# A nanobody against a RelE/ParE toxin

Let's begin with a tryptophan. It sat on a helix near the end of our target, a type II toxin-antitoxin RelE/ParE family toxin from Bacillota, and the starting nanobody gathered its CDR2 around it. Every structure and binding effect I'll describe was computed, not measured.

Here is the target: MDRIKIYKPPDGPAQTAEFIEGLEPKLRDKVIRQILYLSRMSPAELREPHYKHFSIEKYQSLYELRERGRVVVRIIFTPCPNGDYLLLHAFVKRQKRDTEKALEHSLRLLASLWDHPEYAVEYIVKEENRK

And the starting nanobody: QVQLVESGGGLVQAGGSLRLSCAASGSVSNIWSMGWYRQAPGKQRELVAAIPWFGLKRYADSVKGRFTISRDNAKNTVYLQMNSLKPGDTAVYYCNLVLNPNNILTDYWGQGTQVTVSS

Predicted starting complex, target first:
Amino acid sequence: MDRIKIYKPPDGPAQTAEFIEGLEPKLRDKVIRQILYLSRMSPAELREPHYKHFSIEKYQSLYELRERGRVVVRIIFTPCPNGDYLLLHAFVKRQKRDTEKALEHSLRLLASLWDHPEYAVEYIVKEENRK
Amino acid sequence: QVQLVESGGGLVQAGGSLRLSCAASGSVSNIWSMGWYRQAPGKQRELVAAIPWFGLKRYADSVKGRFTISRDNAKNTVYLQMNSLKPGDTAVYYCNLVLNPNNILTDYWGQGTQVTVSS
Repeated sequence: MDRIKIYKPPDGPAQTAEFIEGLEPKLRDKVIRQILYLSRMSPAELREPHYKHFSIEKYQSLYELRERGRVVVRIIFTPCPNGDYLLLHAFVKRQKRDTEKALEHSLRLLASLWDHPEYAVEYIVKEENRK
Repeated sequence: QVQLVESGGGLVQAGGSLRLSCAASGSVSNIWSMGWYRQAPGKQRELVAAIPWFGLKRYADSVKGRFTISRDNAKNTVYLQMNSLKPGDTAVYYCNLVLNPNNILTDYWGQGTQVTVSS
């Protein structure tokens, strides 16, 4: 997907891609469509209800994509200097503390880019789900 | 074509402070990271501190708690605040800029600025 990168370590899956593909079809399609919209926006255009920028200094590089269906889906992402977006981590939000855990985890993934910038790879959507 | 200009080095007594600045000019878009390295006589160049576009700073263990890196993206300038300086901090300090970490030809270095800490 143009302008969309995803975090993928060599010894593991792209967690966010596998999470999205595992969603029920209607919610999966909503999430993929919202990522497609993201690919056409600048950070200044990102606003509620579908996007949040975290204001706390520790998390100020992090944004959250928001969708819902049978479950509440969140995707943590960050804007790259070249104008791409890097999807870091996807989760089902059930409790308030789930967001803090996801932000802390996402910071650890970002930190790995110091030594492994190649872990940011192009997001490939399966053709049957592409709109 | 990127140029880096360091300033702020000099001679200081142990326990003192210095603030280094490095301004980047030229074709400076899409900066991956800016940082500081140092090299003492007879030693290899070592990382002191760096700040990438995603903001998670990295410090050498020997300077944690004493040095602070910061970046002004509007000016393409990185700063190193050095507090509680020790004679072991004596070195030439080099500014570093990386545009693409996967392409060594996009690593840029300043001329260096001498920091000397007297006992």

Numbering runs sequentially along each chain, with no antibody scheme, making that tryptophan the target's W114. Each variant carried substitutions in the best nanobody so far, which I'll call the parent.

## The three binder loops

We start with S29F, at a CDR1 serine with no lasting target contact. When it was introduced, predicted binding declined. The phenylalanine found no partner either, and binder P101 left target P117, so any effect was probably indirect.

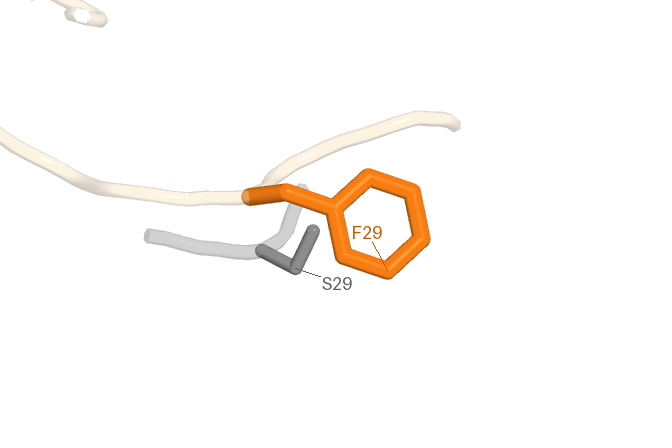
S29F, with the old side chain gray and the new one orange; target residues, blue in other close-ups, are too distant to appear. Each close-up shows one of several predicted models, with close polar atoms joined by dashes; a bond that most other predictions lack is treated as absent in the text.

Next came R58F, N100S and N103D. In CDR2, R58 had rested on target W114 and paired with D115, while neither CDR3 asparagine held a contact. If I had to sum up the prediction, it'd be far better, and this became the parent. F58 lay against target A111 and W114, and S100 grazed N82. D103 formed a salt bridge to target K5 and a hydrogen bond to N82, despite the negative D84 nearby. That polar anchor may have helped, but I can't divide the credit.

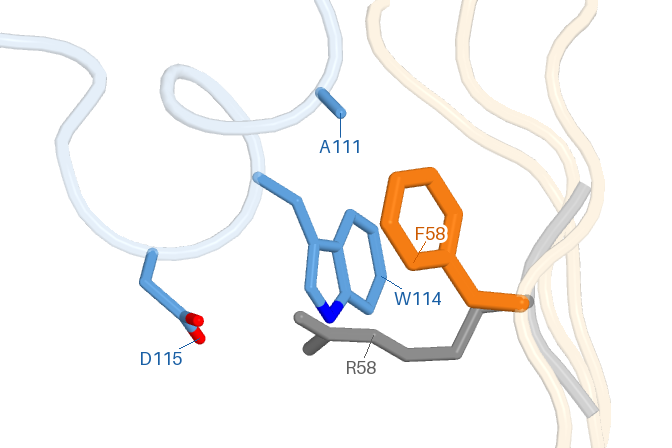
R58F beside target A111, W114 and D115.

Then I31R, F54W and P101L. I31 and P101 had brushed target P81 and N82, respectively; F54 had touched target L110 and L113, with a backbone hydrogen bond to S61. In the modelled complex, this variant bound far less favorably than the parent. No reliable pose emerged, so crowding by the larger ring is only a guess.

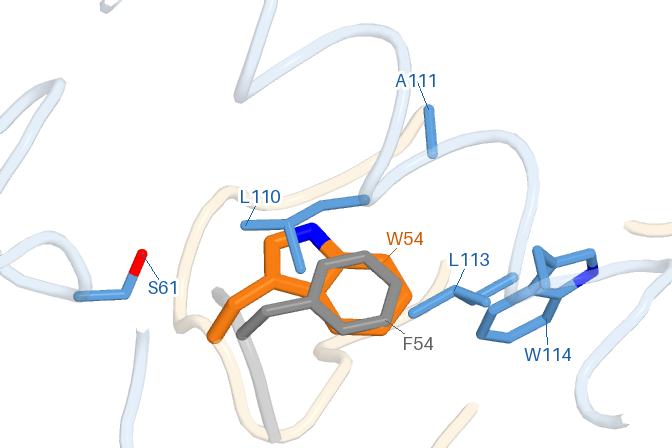
F54W among target S61, L110, A111, L113 and W114.

S100L replaced the serine that grazed target N82. Judged against the parent, it conferred diminished predicted binding. Leucine made no lasting contact, and binder N30 lost target N82. Perhaps a greasy side chain suited this polar edge poorly.

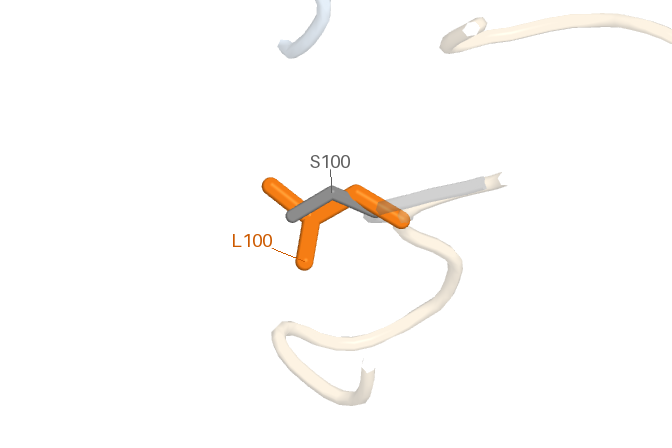
S100L, with no target residue near enough to draw.

F58T removed the ring lying on target A111 and W114. The substitution sharply reduced predicted affinity, leaving the binder's placement uncertain. Threonine was probably too short to cover the tryptophan.

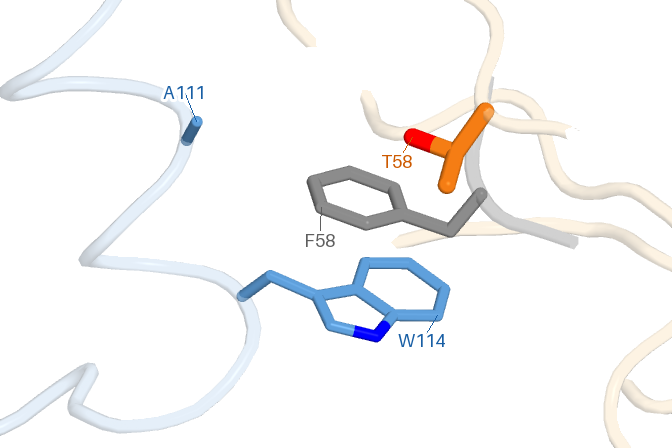
F58T beside target A111 and W114.

## CDR1 at the target loop, CDR2 at the helix

N30G removed a side chain resting on the target's loop residues P81 and N82. When it was introduced, predicted binding improved, giving us a new parent. Glycine only skimmed P81, while binder F54 shifted from target L113 to A111. Lost contact hardly explains a gain, but glycine's flexibility may have let CDR1 settle.

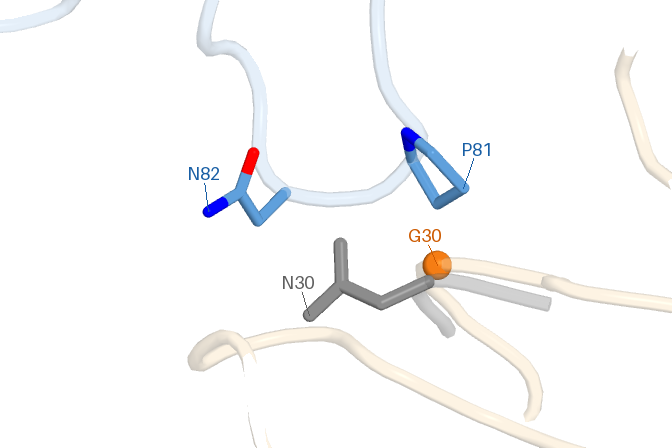
N30G beside target P81 and N82.

Now take S29F, P52A and L56M together. S29 had no regular partner, P52 touched target W114, and L56 touched target A111. My summary of the prediction would be much worse. There was no dependable pose to inspect, though S29F had already hurt on its own.

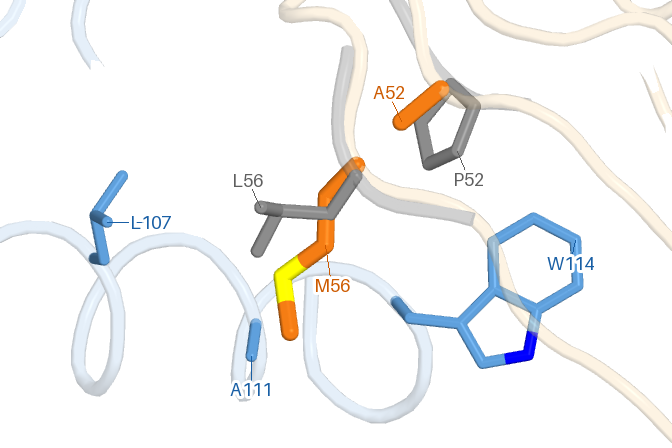
L56M and P52A, laid onto the parent's pose, near target L107, A111 and W114.

Another variant combined F54H, F58Y and D103E. The phenylalanines had between them covered target L110, A111 and W114, and D103 had paired with target K5. As modelled, it bound far less favorably. H54 touched target L110 and hydrogen-bonded to its backbone, Y58 kept W114, and E103 kept the salt bridge, close to target D84. Both rings lost A111, suggesting that added polarity suited this hydrophobic patch poorly, though no substitution was isolated.

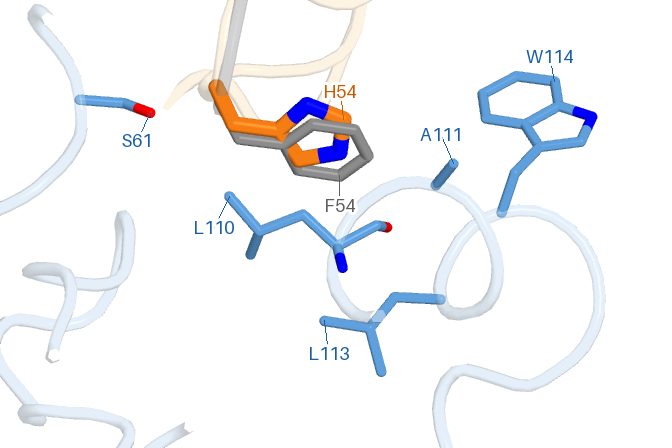
F54H among target S61, L110, A111, L113 and W114.

G30E, I31P and L105I changed two residues skimming target P81 and a CDR3 leucine resting on target P117. Against the parent, they conferred greatly diminished predicted binding. Proline may have distorted CDR1, but without a trustworthy pose I can't say.

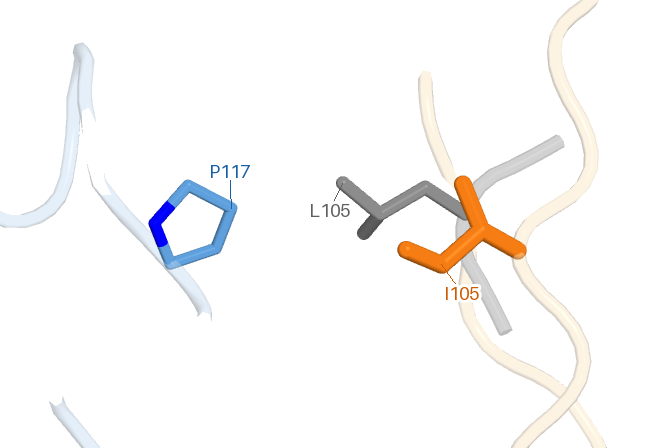
L105I, laid onto the parent's pose, beside target P117.

Next, P52A, L56M and F58R, all at positions touching target A111 or W114. These substitutions enhanced predicted affinity and were carried forward. A52 kept W114, and M56 reached both residues. R58 lay on W114, hydrogen-bonded to A111's backbone and regained its salt bridge to target D115. Binder S33 and F54 also met W114, although L47 left it and F54 lost its bond to target S61.

A better fit around the tryptophan seems a plausible reason. Notice that P52A and L56M had fared badly alongside S29F and F58: a substitution's company matters.

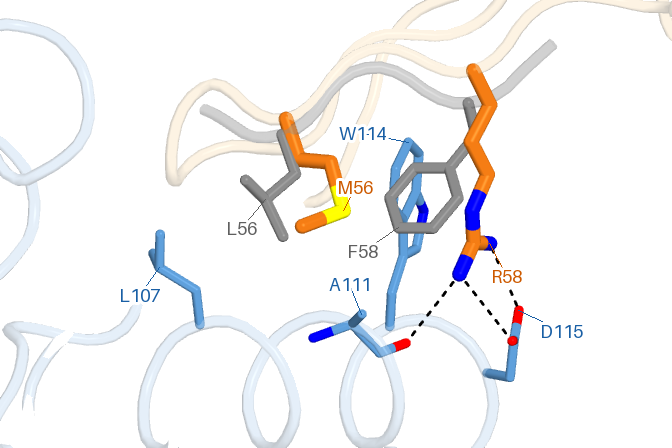
F58R and L56M near target L107, A111, W114 and D115.

## The charged contacts and CDR3

R58T, P101V and D103N altered that arginine, a proline brushing target N82, and the aspartate bonded to target K5 and N82. When they entered the parent, predicted binding fell steeply. T58 and N103 merely grazed target W114 and K5, respectively, and V101 held nothing. Both salt bridges were gone, but reduced cover of W114 could also have been responsible.

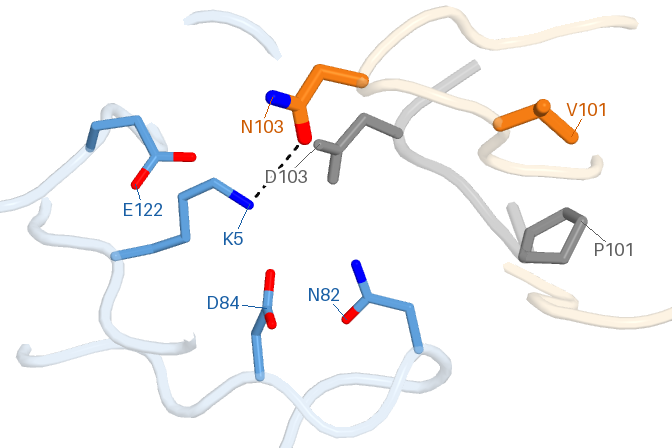
D103N and P101V near target K5, N82, D84 and E122.

Consider W32M, R58Y and S100W. W32 had spanned target P81, L113, W114 and P117, R58 had gripped the helix, and S100 had skimmed target P81 and N82. Put briefly, the prediction was far worse. No convincing pose remained to separate lost contacts from added bulk.

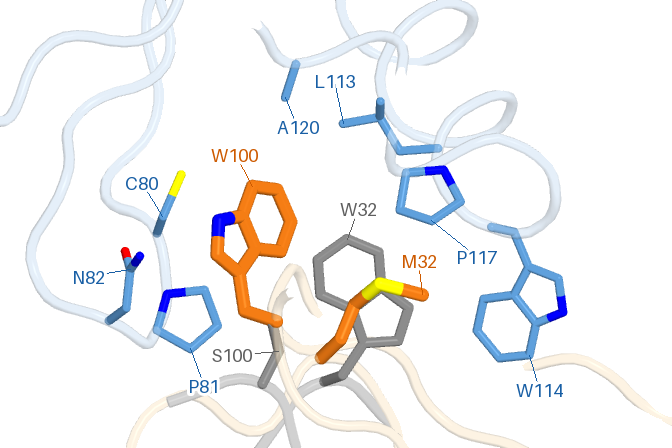
W32M and S100W near target residues including P81, N82, L113, W114 and P117.

D103Q alone neutralized the partner of target K5 and N82. In the computed complex, it bound about as favorably as the parent, which stayed. Glutamine hydrogen-bonded to the backbone of target A120 instead. That bond, with relief from target D84's repulsion, may have offset the lost salt bridge.

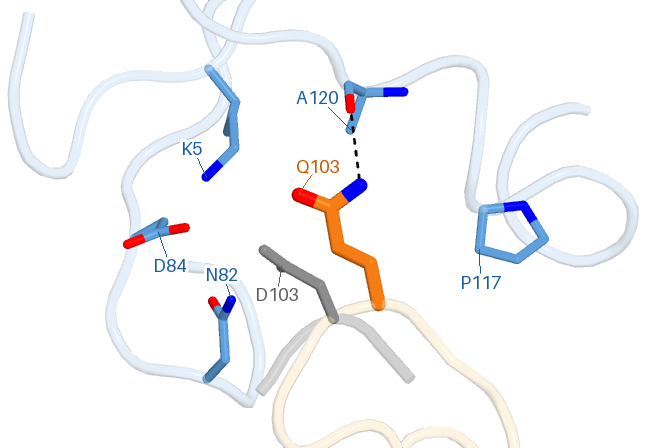
D103Q among target K5, N82, D84, P117 and A120.

L105A shortened the leucine on target P117. Judged against the parent, it conferred much weaker predicted binding. Alanine lost the proline, and binder D103 lost its bond to target N82, suggesting that this small hydrophobic contact steadied CDR3.

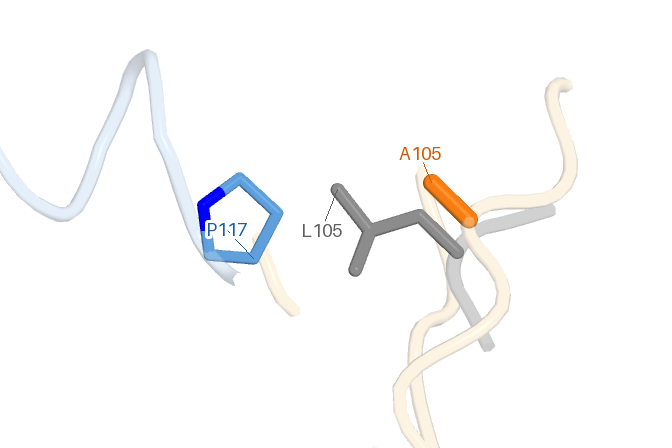
L105A beside target P117.

R58N replaced the arginine engaging target A111, W114 and D115. The substitution greatly reduced predicted affinity. Asparagine scarcely reached W114, and binder W32 lost that tryptophan too. As with threonine, the side chain was probably too short.

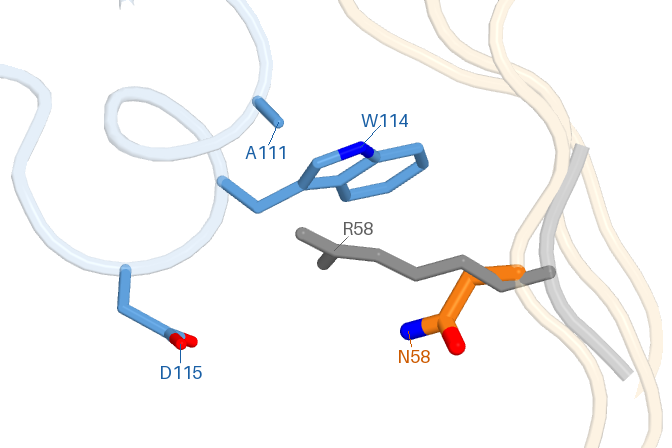
R58N beside target A111, W114 and D115.

## The hydrophobic patch and its rim

G30Q, F54Q and R58P came together. G30 had skimmed target P81, F54 had covered target L110 and W114, and R58 had held the same helix. When these were introduced, predicted binding declined sharply. The binder took a different pose, with Q54 on target P49, P58 on target Y37, R40 and M41, and Q30 unengaged. Losing both helix contacts may have released it.

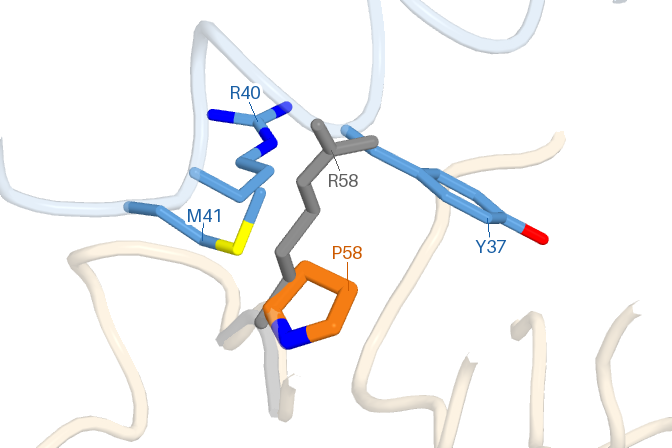
R58P near target Y37, R40 and M41, with the parent laid onto the new pose.

S100D put a charge where serine had brushed target P81 and N82. If I had to sum up that prediction, it'd be much worse. Aspartate found no partner, binder W53 lost its hydrogen bond to target P79's backbone, and binder M56 left target W114. Recalling leucine, I'd infer that this spot preferred something small and neutral.

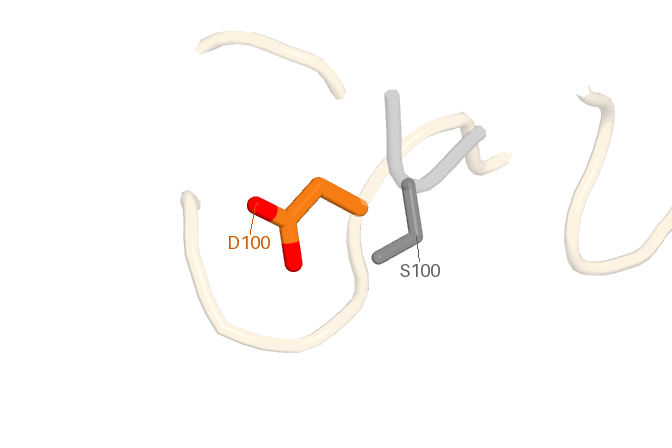
S100D, with no target residue near enough to draw.

W32V, I51S and A52I changed the tryptophan spanning the target's loop and helix, a residue grazing target W114, and another pressed against it. In the models, this variant bound far less favorably than the parent. No pose was reliable, so disrupted packing around W114 remains conjecture.

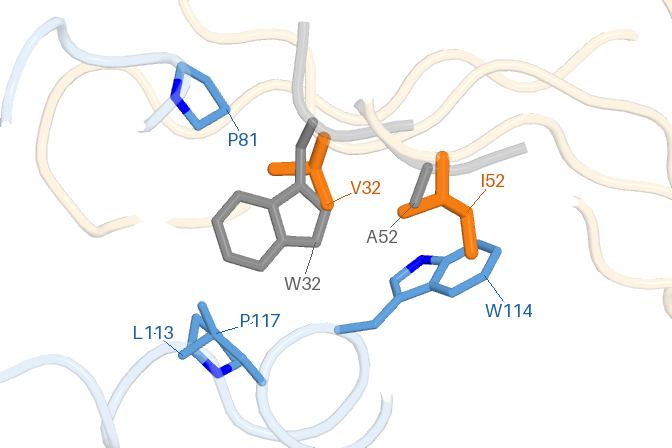
W32V and A52I, laid onto the parent's pose, near target P81, L113, W114 and P117.

## The whole interface

The best design carried N30G, P52A, L56M, N100S and N103D, with position 58 back at arginine. It was predicted to bind far better than the start, through a confidently modelled interface.

Here is its sequence: QVQLVESGGGLVQAGGSLRLSCAASGSVSGIWSMGWYRQAPGKQRELVAAIAWFGMKRYADSVKGRFTISRDNAKNTVYLQMNSLKPGDTAVYYCNLVLSPNDILTDYWGQGTQVTVSS

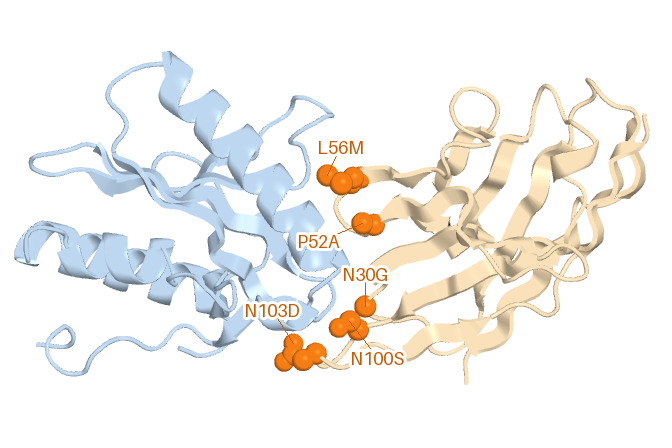
The final complex, with the target pale blue, the binder pale orange and side chains that differ from the start as orange spheres.

So what did this target want? The predictions favored surrounding its W114 and neighboring hydrophobic surface with binder aromatics W32, W53 and F54, small A50 and A52, and flexible M56, though none of these was tested alone. Binder position 58 needed reach: arginine or phenylalanine served, with arginine also pairing with target D115.

At the rim, the predictions favored leucine at binder position 105 against target P117, glycine at 30 and serine at 100. Position 103 accepted aspartate or glutamine, so its salt bridge appeared optional. They argued against short side chains at 58 or 105, greasy bulk or negative charge at 100, and phenylalanine at 29.